Engineer: The surface our nanobody covers is a helix and the neighbouring strands and loops of a bacterial DUF2188 domain-containing protein.

The target is: MAGRNIHVTPHGNGWNVSREGEPVASSHHDTQEEAIEVATDAARRDRVELLVHGRDGQIRMRNSFGHDPAASKG

The starting nanobody, numbered sequentially along its chain, is: EVQLVESGGGLVQPGGSLTLSCAASGFTFSLYNMAWYRQAPGKKRELVAGVLRSGIKIFMDSVKGRFTISRDNAKNSVYLQMNSLRAEDTAVYYCAASRKFDSPPDYWGQGTLVTVSS

A model of the two together, with the target as the first chain:
Amino acid sequence: MAGRNIHVTPHGNGWNVSREGEPVASSHHDTQEEAIEVATDAARRDRVELLVHGRDGQIRMRNSFGHDPAASKG
Amino acid sequence: EVQLVESGGGLVQPGGSLTLSCAASGFTFSLYNMAWYRQAPGKKRELVAGVLRSGIKIFMDSVKGRFTISRDNAKNSVYLQMNSLRAEDTAVYYCAASRKFDSPPDYWGQGTLVTVSS
């Protein structure tokens, strides 16, 4: 069963984390970095793509998740 | 005084590989998001890849799967591994540091030239 890709999108003065096909955002964050962190955790668990939008709404960056055990060590 | 010093640029054939390094000083490196930008002649400077202070890595579409990025907070350094290079990757590559990733970088390096040509 294919997972749903996750988007970080600008909304109001902050950033939404949303799954494709869902009408309501999963969460809202004041900074892009917070939204990316939450979305990364979700995308890694679901093994889907993370798509990060710029302030103009266009997809600027993405990451595909598989095995990523060392990323959190800083 | 803040410094970002890039190295590793050069001439490489299509399909080749190159590693860029950026050594940072003058700020608390672990608190900054680090990124590589590039600027080709006649083009605007564009974000290539980033590694957030949390360690999360993100990439522009055209380099995803070909480039990797890493940081070493103990050495105050960030690295860009570029594989499967193409002519369109030819540009001056800049190391950049920012407190907020969606803002213009606070600090820039001087740039290192990468030329991909036969």

Analyst: Every structure here is computed, and each effect comes from comparing predicted interfaces, not from measurement. Each mutant is built on and judged against the parent sequence, the best design so far.

Engineer: What about leucine 52 to valine with glycine 55 to arginine, in the binder's CDR2 loop?

Analyst: The starting design has no reliable placement on the target, so what its residues touch is unknown. The modelled interaction gets weaker. The mutant cannot be placed either, leaving the cause open.

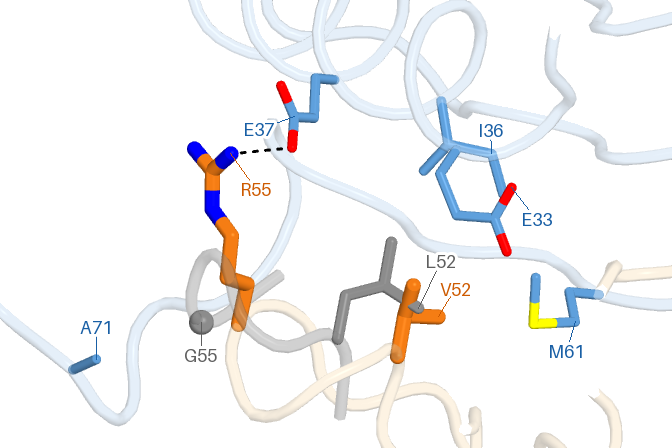
Leucine 52 to valine and glycine 55 to arginine near target Glu33, Ile36 and Glu37, with old side chains gray, new ones orange and target residues blue. Throughout, dashed lines are the polar contacts of just the one model drawn; the discussion ignores those that don't recur across predictions.

Engineer: And phenylalanine 59 to tyrosine in CDR2, with phenylalanine 101 to tyrosine in CDR3?

Analyst: Adding a hydroxyl to each ring weakens the predicted interaction. No dependable contacts explain why.

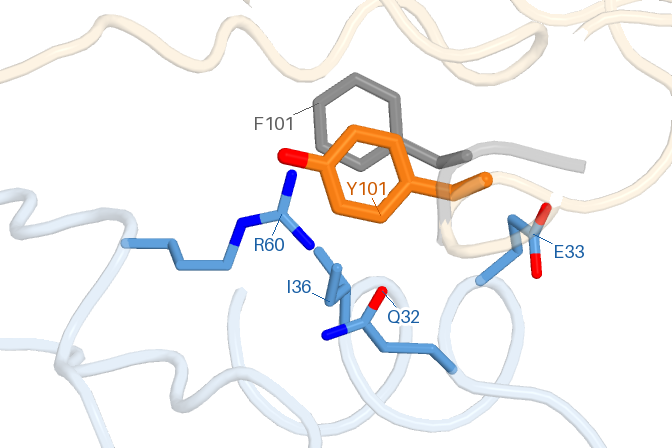
Phenylalanine 101 to tyrosine, with target Gln32, Glu33, Ile36 and Arg60.

Engineer: Within CDR2, glycine 55 to arginine, isoleucine 56 to threonine and phenylalanine 59 to asparagine?

Analyst: The modelled interaction is weaker. Losing two hydrophobic side chains may matter, but the geometry is uncertain.

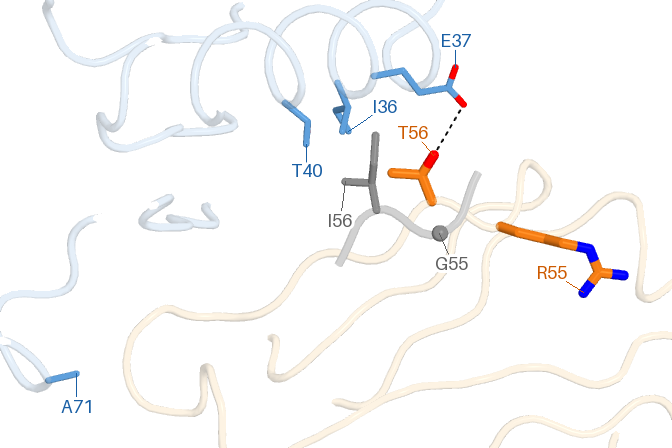
Isoleucine 56 to threonine and glycine 55 to arginine, with target Ile36, Glu37 and Thr40.

Engineer: Suppose phenylalanine 59 to tyrosine comes with serine 98 to threonine, in CDR3.

Analyst: Predicted strength is about the same, so the parent sequence stays. This mutant does take a definite position: its Tyr59 makes a backbone-to-backbone hydrogen bond with target Arg62 and rests against Asn63. Binder Thr98 has no consistent contact.

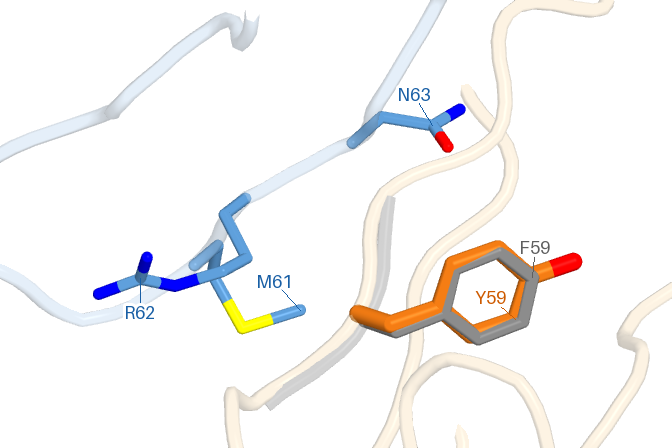
Phenylalanine 59 to tyrosine, with target Met61, Arg62 and Asn63.

Engineer: In CDR3, lysine 100 to asparagine and phenylalanine 101 to asparagine?

Analyst: That gives a weaker modelled interaction. A charge and an aromatic ring disappear together, and no trustworthy structure separates their roles.

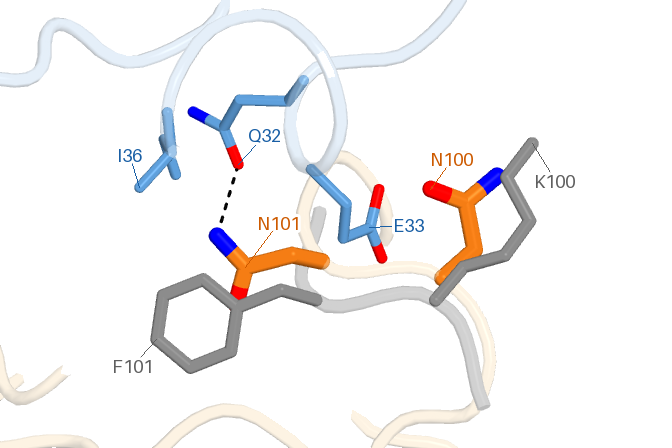
Lysine 100 to asparagine and phenylalanine 101 to asparagine, with target Gln32, Glu33 and Ile36.

Engineer: How about glycine 50 to valine, serine 54 to tyrosine and isoleucine 56 to tyrosine?

Analyst: The computed interaction weakens. Extra bulk might crowd CDR2, though the binder's position is unresolved.

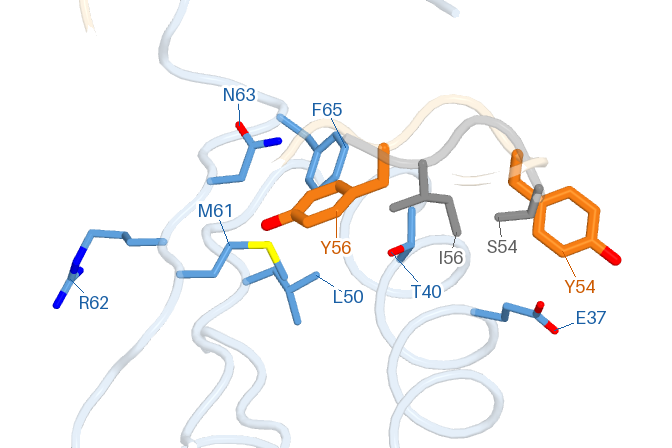
Isoleucine 56 to tyrosine and serine 54 to tyrosine, with target Glu37, Thr40 and Met61.

Engineer: Isoleucine 56 to arginine, with phenylalanine 59 to tyrosine?

Analyst: Weaker in the model, without a clear placement. Since Tyr59 was tolerated alongside Thr98, suspicion falls on the arginine, but that is an inference.

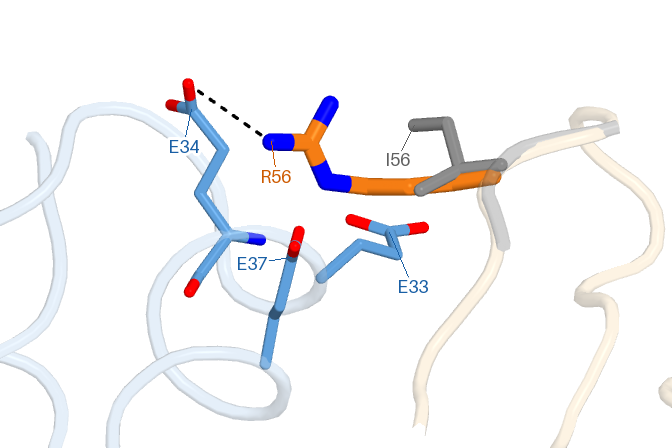
Isoleucine 56 to arginine, with the old binder overlaid on the new pose beside target Glu33, Glu34 and Glu37.

Engineer: Serine 54 to glycine, also with phenylalanine 59 to tyrosine?

Analyst: The modelled interaction loses strength. Glycine could loosen CDR2, but there are no reliable contacts to check that against.

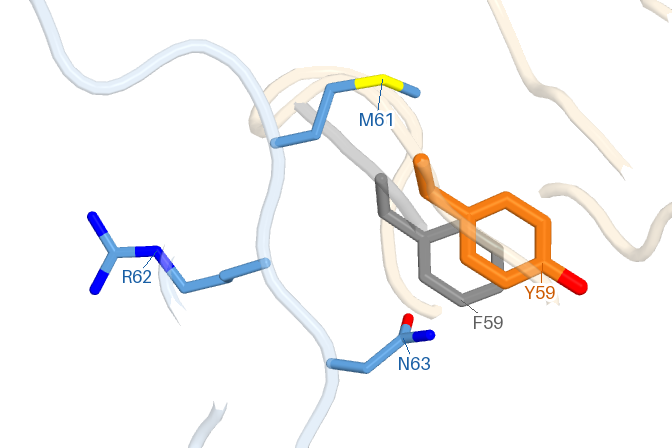
Phenylalanine 59 to tyrosine, beside target Met61, Arg62 and Asn63.

Engineer: Take serine 54 to lysine, isoleucine 56 to leucine and phenylalanine 101 to asparagine.

Analyst: Together they weaken the predicted interaction, and the uncertain geometry offers no explanation. The starting design remains the parent sequence.

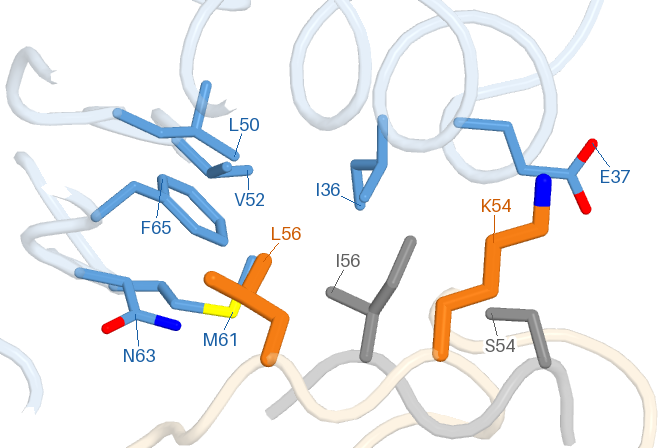
Isoleucine 56 to leucine and serine 54 to lysine, with target Ile36, Glu37 and Met61.

Engineer: What about lysine 57 to glycine in CDR2 and serine 103 to leucine in CDR3?

Analyst: The modelled interaction gets stronger, and this mutant becomes the parent sequence. The backbone of Gly57 hydrogen-bonds to target Asn63, while Leu103 lies against target Arg55. Removing the long, charged lysine may let CDR2 approach the target's strand, or leucine may add useful packing. Neither mutation is tested alone.

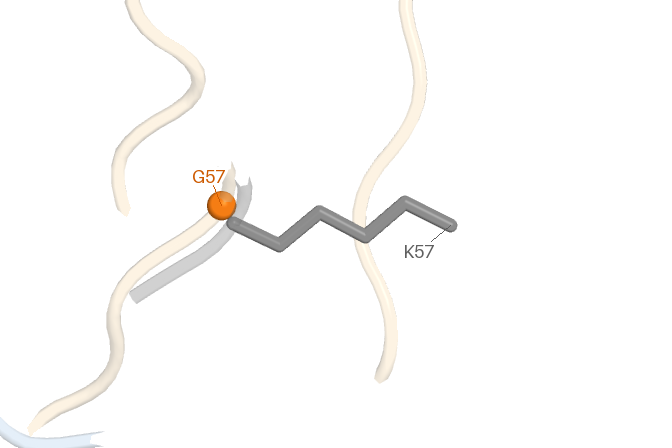
Lysine 57 to glycine, with no target residue near enough to draw.

Engineer: From there, phenylalanine 59 to tryptophan and aspartate 102 to glutamine?

Analyst: In the parent sequence, Phe59 pairs its backbone with target Arg62 and touches Asn63. Asp102, in CDR3, contacts target Trp15, hydrogen-bonds through its backbone to Gln32 and forms a salt bridge with Arg55, although it sits near the like-charged Glu33. The modelled interaction becomes much weaker, and the binder loses its defined position. Glutamine cannot keep the salt bridge, and tryptophan may be too large.

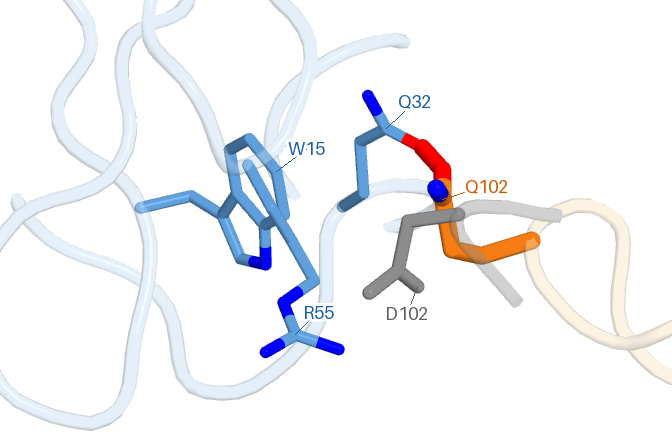
Aspartate 102 to glutamine, with target Trp15, Gln32 and Arg55.

Engineer: Leucine 52 to arginine and phenylalanine 59 to aspartate?

Analyst: Leu52 sits against Glu33 and Ile36 on the target's helix, while Phe59 lines the strand. Predicted strength falls sharply, and no reliable placement remains. Putting charges at two hydrophobic packing positions is a plausible cause.

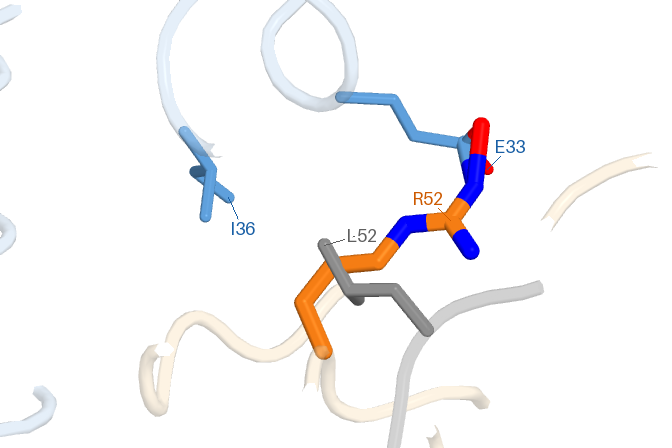
Leucine 52 to arginine, with target Glu33 and Ile36.

Engineer: Asparagine 33 to histidine in CDR1, plus phenylalanine 59 to threonine and leucine 103 to tryptophan?

Analyst: Binder Asn33 touches and hydrogen-bonds to target Glu33; Phe59 and Leu103 meet target Asn63 and Arg55 respectively. The computed interaction is far weaker, with no credible new contacts. All three loops change, so the blame cannot be assigned.

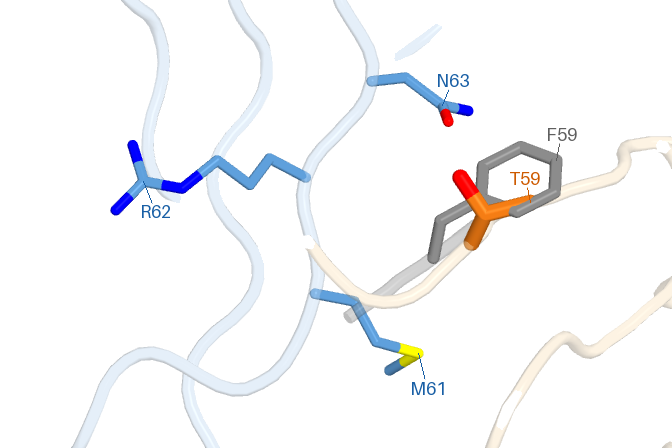
Phenylalanine 59 to threonine, with target Met61, Arg62 and Asn63.

Engineer: And asparagine 33 to leucine, phenylalanine 59 to tyrosine and aspartate 102 to tyrosine?

Analyst: The old residues bond to target Glu33, Arg62 and Arg55 respectively. The modelled interaction weakens greatly, and the placement becomes uncertain. Losing the polar side chains at 33 and 102 seems a likelier cause than the added hydroxyl at 59.

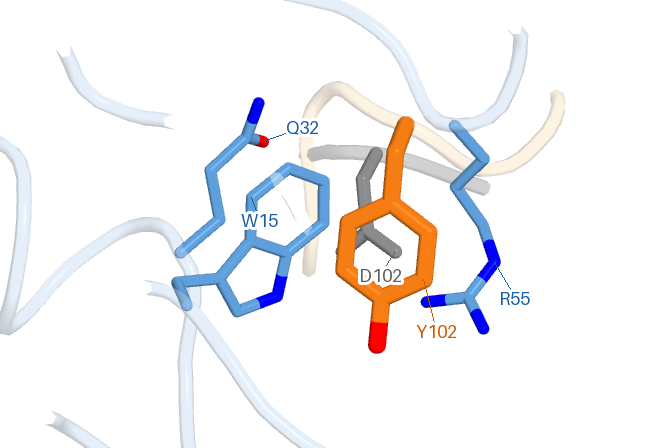
Aspartate 102 to tyrosine, with target Trp15, Gln32 and Arg55.

Engineer: How about isoleucine 58 to leucine, phenylalanine 59 to leucine and phenylalanine 101 to tyrosine?

Analyst: Ile58, in CDR2, nestles against target Ile36 and Met61. Phe59 lies along target Arg62 and Asn63, and Phe101 touches target Glu33 and bonds to it through its backbone. The predicted interaction comes out weaker, so the parent sequence stands.

Leu58 additionally reaches target Val52, and Tyr101 keeps the old contacts. Leu59 retains the backbone bond but no longer touches target Asn63. Elsewhere, binder Arg53 loses a salt bridge with target Glu33, and binder Asn33 and Lys64 lose some packing. These losses may outweigh the gain.

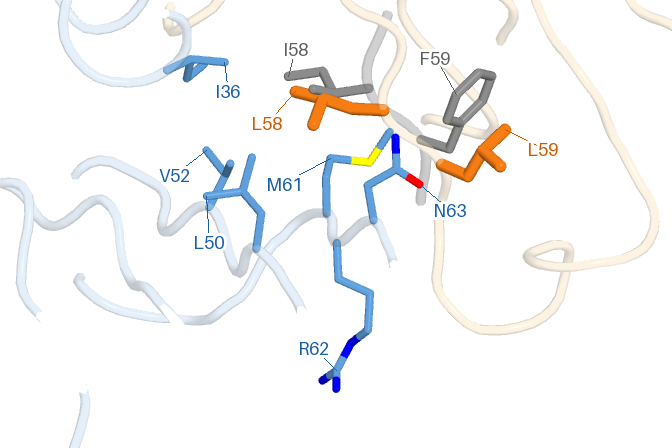
Isoleucine 58 to leucine and phenylalanine 59 to leucine, with target Ile36, Val52, Met61 and Asn63.

Engineer: And glycine 57 to alanine, isoleucine 58 to leucine and phenylalanine 59 to tyrosine?

Analyst: Gly57 and Phe59 make backbone bonds to target Asn63 and Arg62, and between them Ile58 touches target Ile36 and Met61. The modelled interaction gets much stronger, and all three mutations are kept.

Both backbone bonds persist, Tyr59 still rests on target Asn63, and Leu58 adds target Val52. Binder Phe101 gains contact with target Met61, while binder Asn33 and Lys64 give up some packing. Alanine may stiffen the backbone while leucine fills the hydrophobic patch. However, Leu58 and Tyr59 also occur in mutants predicted to be weaker, so the credit belongs to the combination.

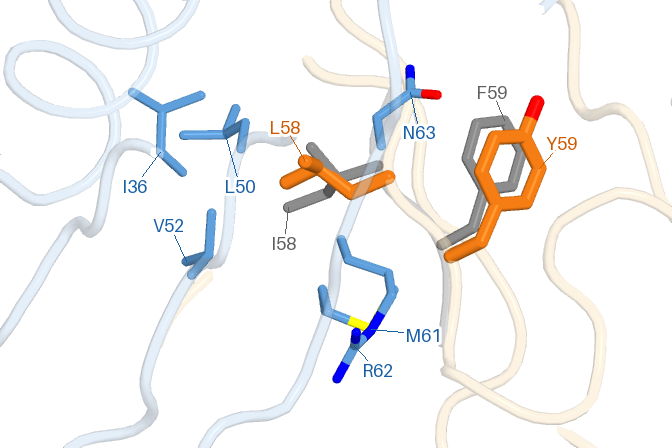
Isoleucine 58 to leucine and phenylalanine 59 to tyrosine, with target Ile36, Val52, Met61 and Asn63.

Engineer: Which design is best overall?

Analyst: That one, with a confidently predicted interface and a far stronger modelled interaction than the start. It carries Ala57, Leu58, Tyr59 and Leu103.

Its sequence is: EVQLVESGGGLVQPGGSLTLSCAASGFTFSLYNMAWYRQAPGKKRELVAGVLRSGIALYMDSVKGRFTISRDNAKNSVYLQMNSLRAEDTAVYYCAASRKFDLPPDYWGQGTLVTVSS

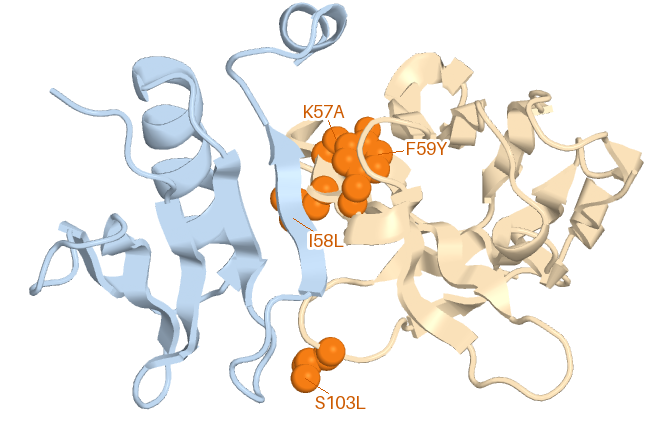
The whole final complex, with the target pale blue, the binder pale orange and side chains that differ from the start as orange spheres.

Engineer: So what does this target want from a binder?

Analyst: The predictions favor a CDR2 that bonds through its backbone to target Arg62 and Asn63, with a small residue at 57, leucine at 58 against target Ile36, Val52 and Met61, and tyrosine or phenylalanine at 59. Hydrophobic binder residues surround this: Leu52 and Ile56 cover the helix, while Phe101 and framework Leu47 meet target Met61.

The favored polar contacts are binder Asn33 with target Glu33, and salt bridges from binder Asp102, Asp61 and Lys64 to target Arg55, Arg62 and Glu49 respectively. The framework positions are never varied, so their importance rests on contacts alone.

The predictions disfavor mutants that put charges at 52, 56 or 59, put tryptophan or a non-aromatic residue at 59, or replace Asn33, Phe101 or Asp102. Because the mutations all come in groups, each single-position preference remains an inference.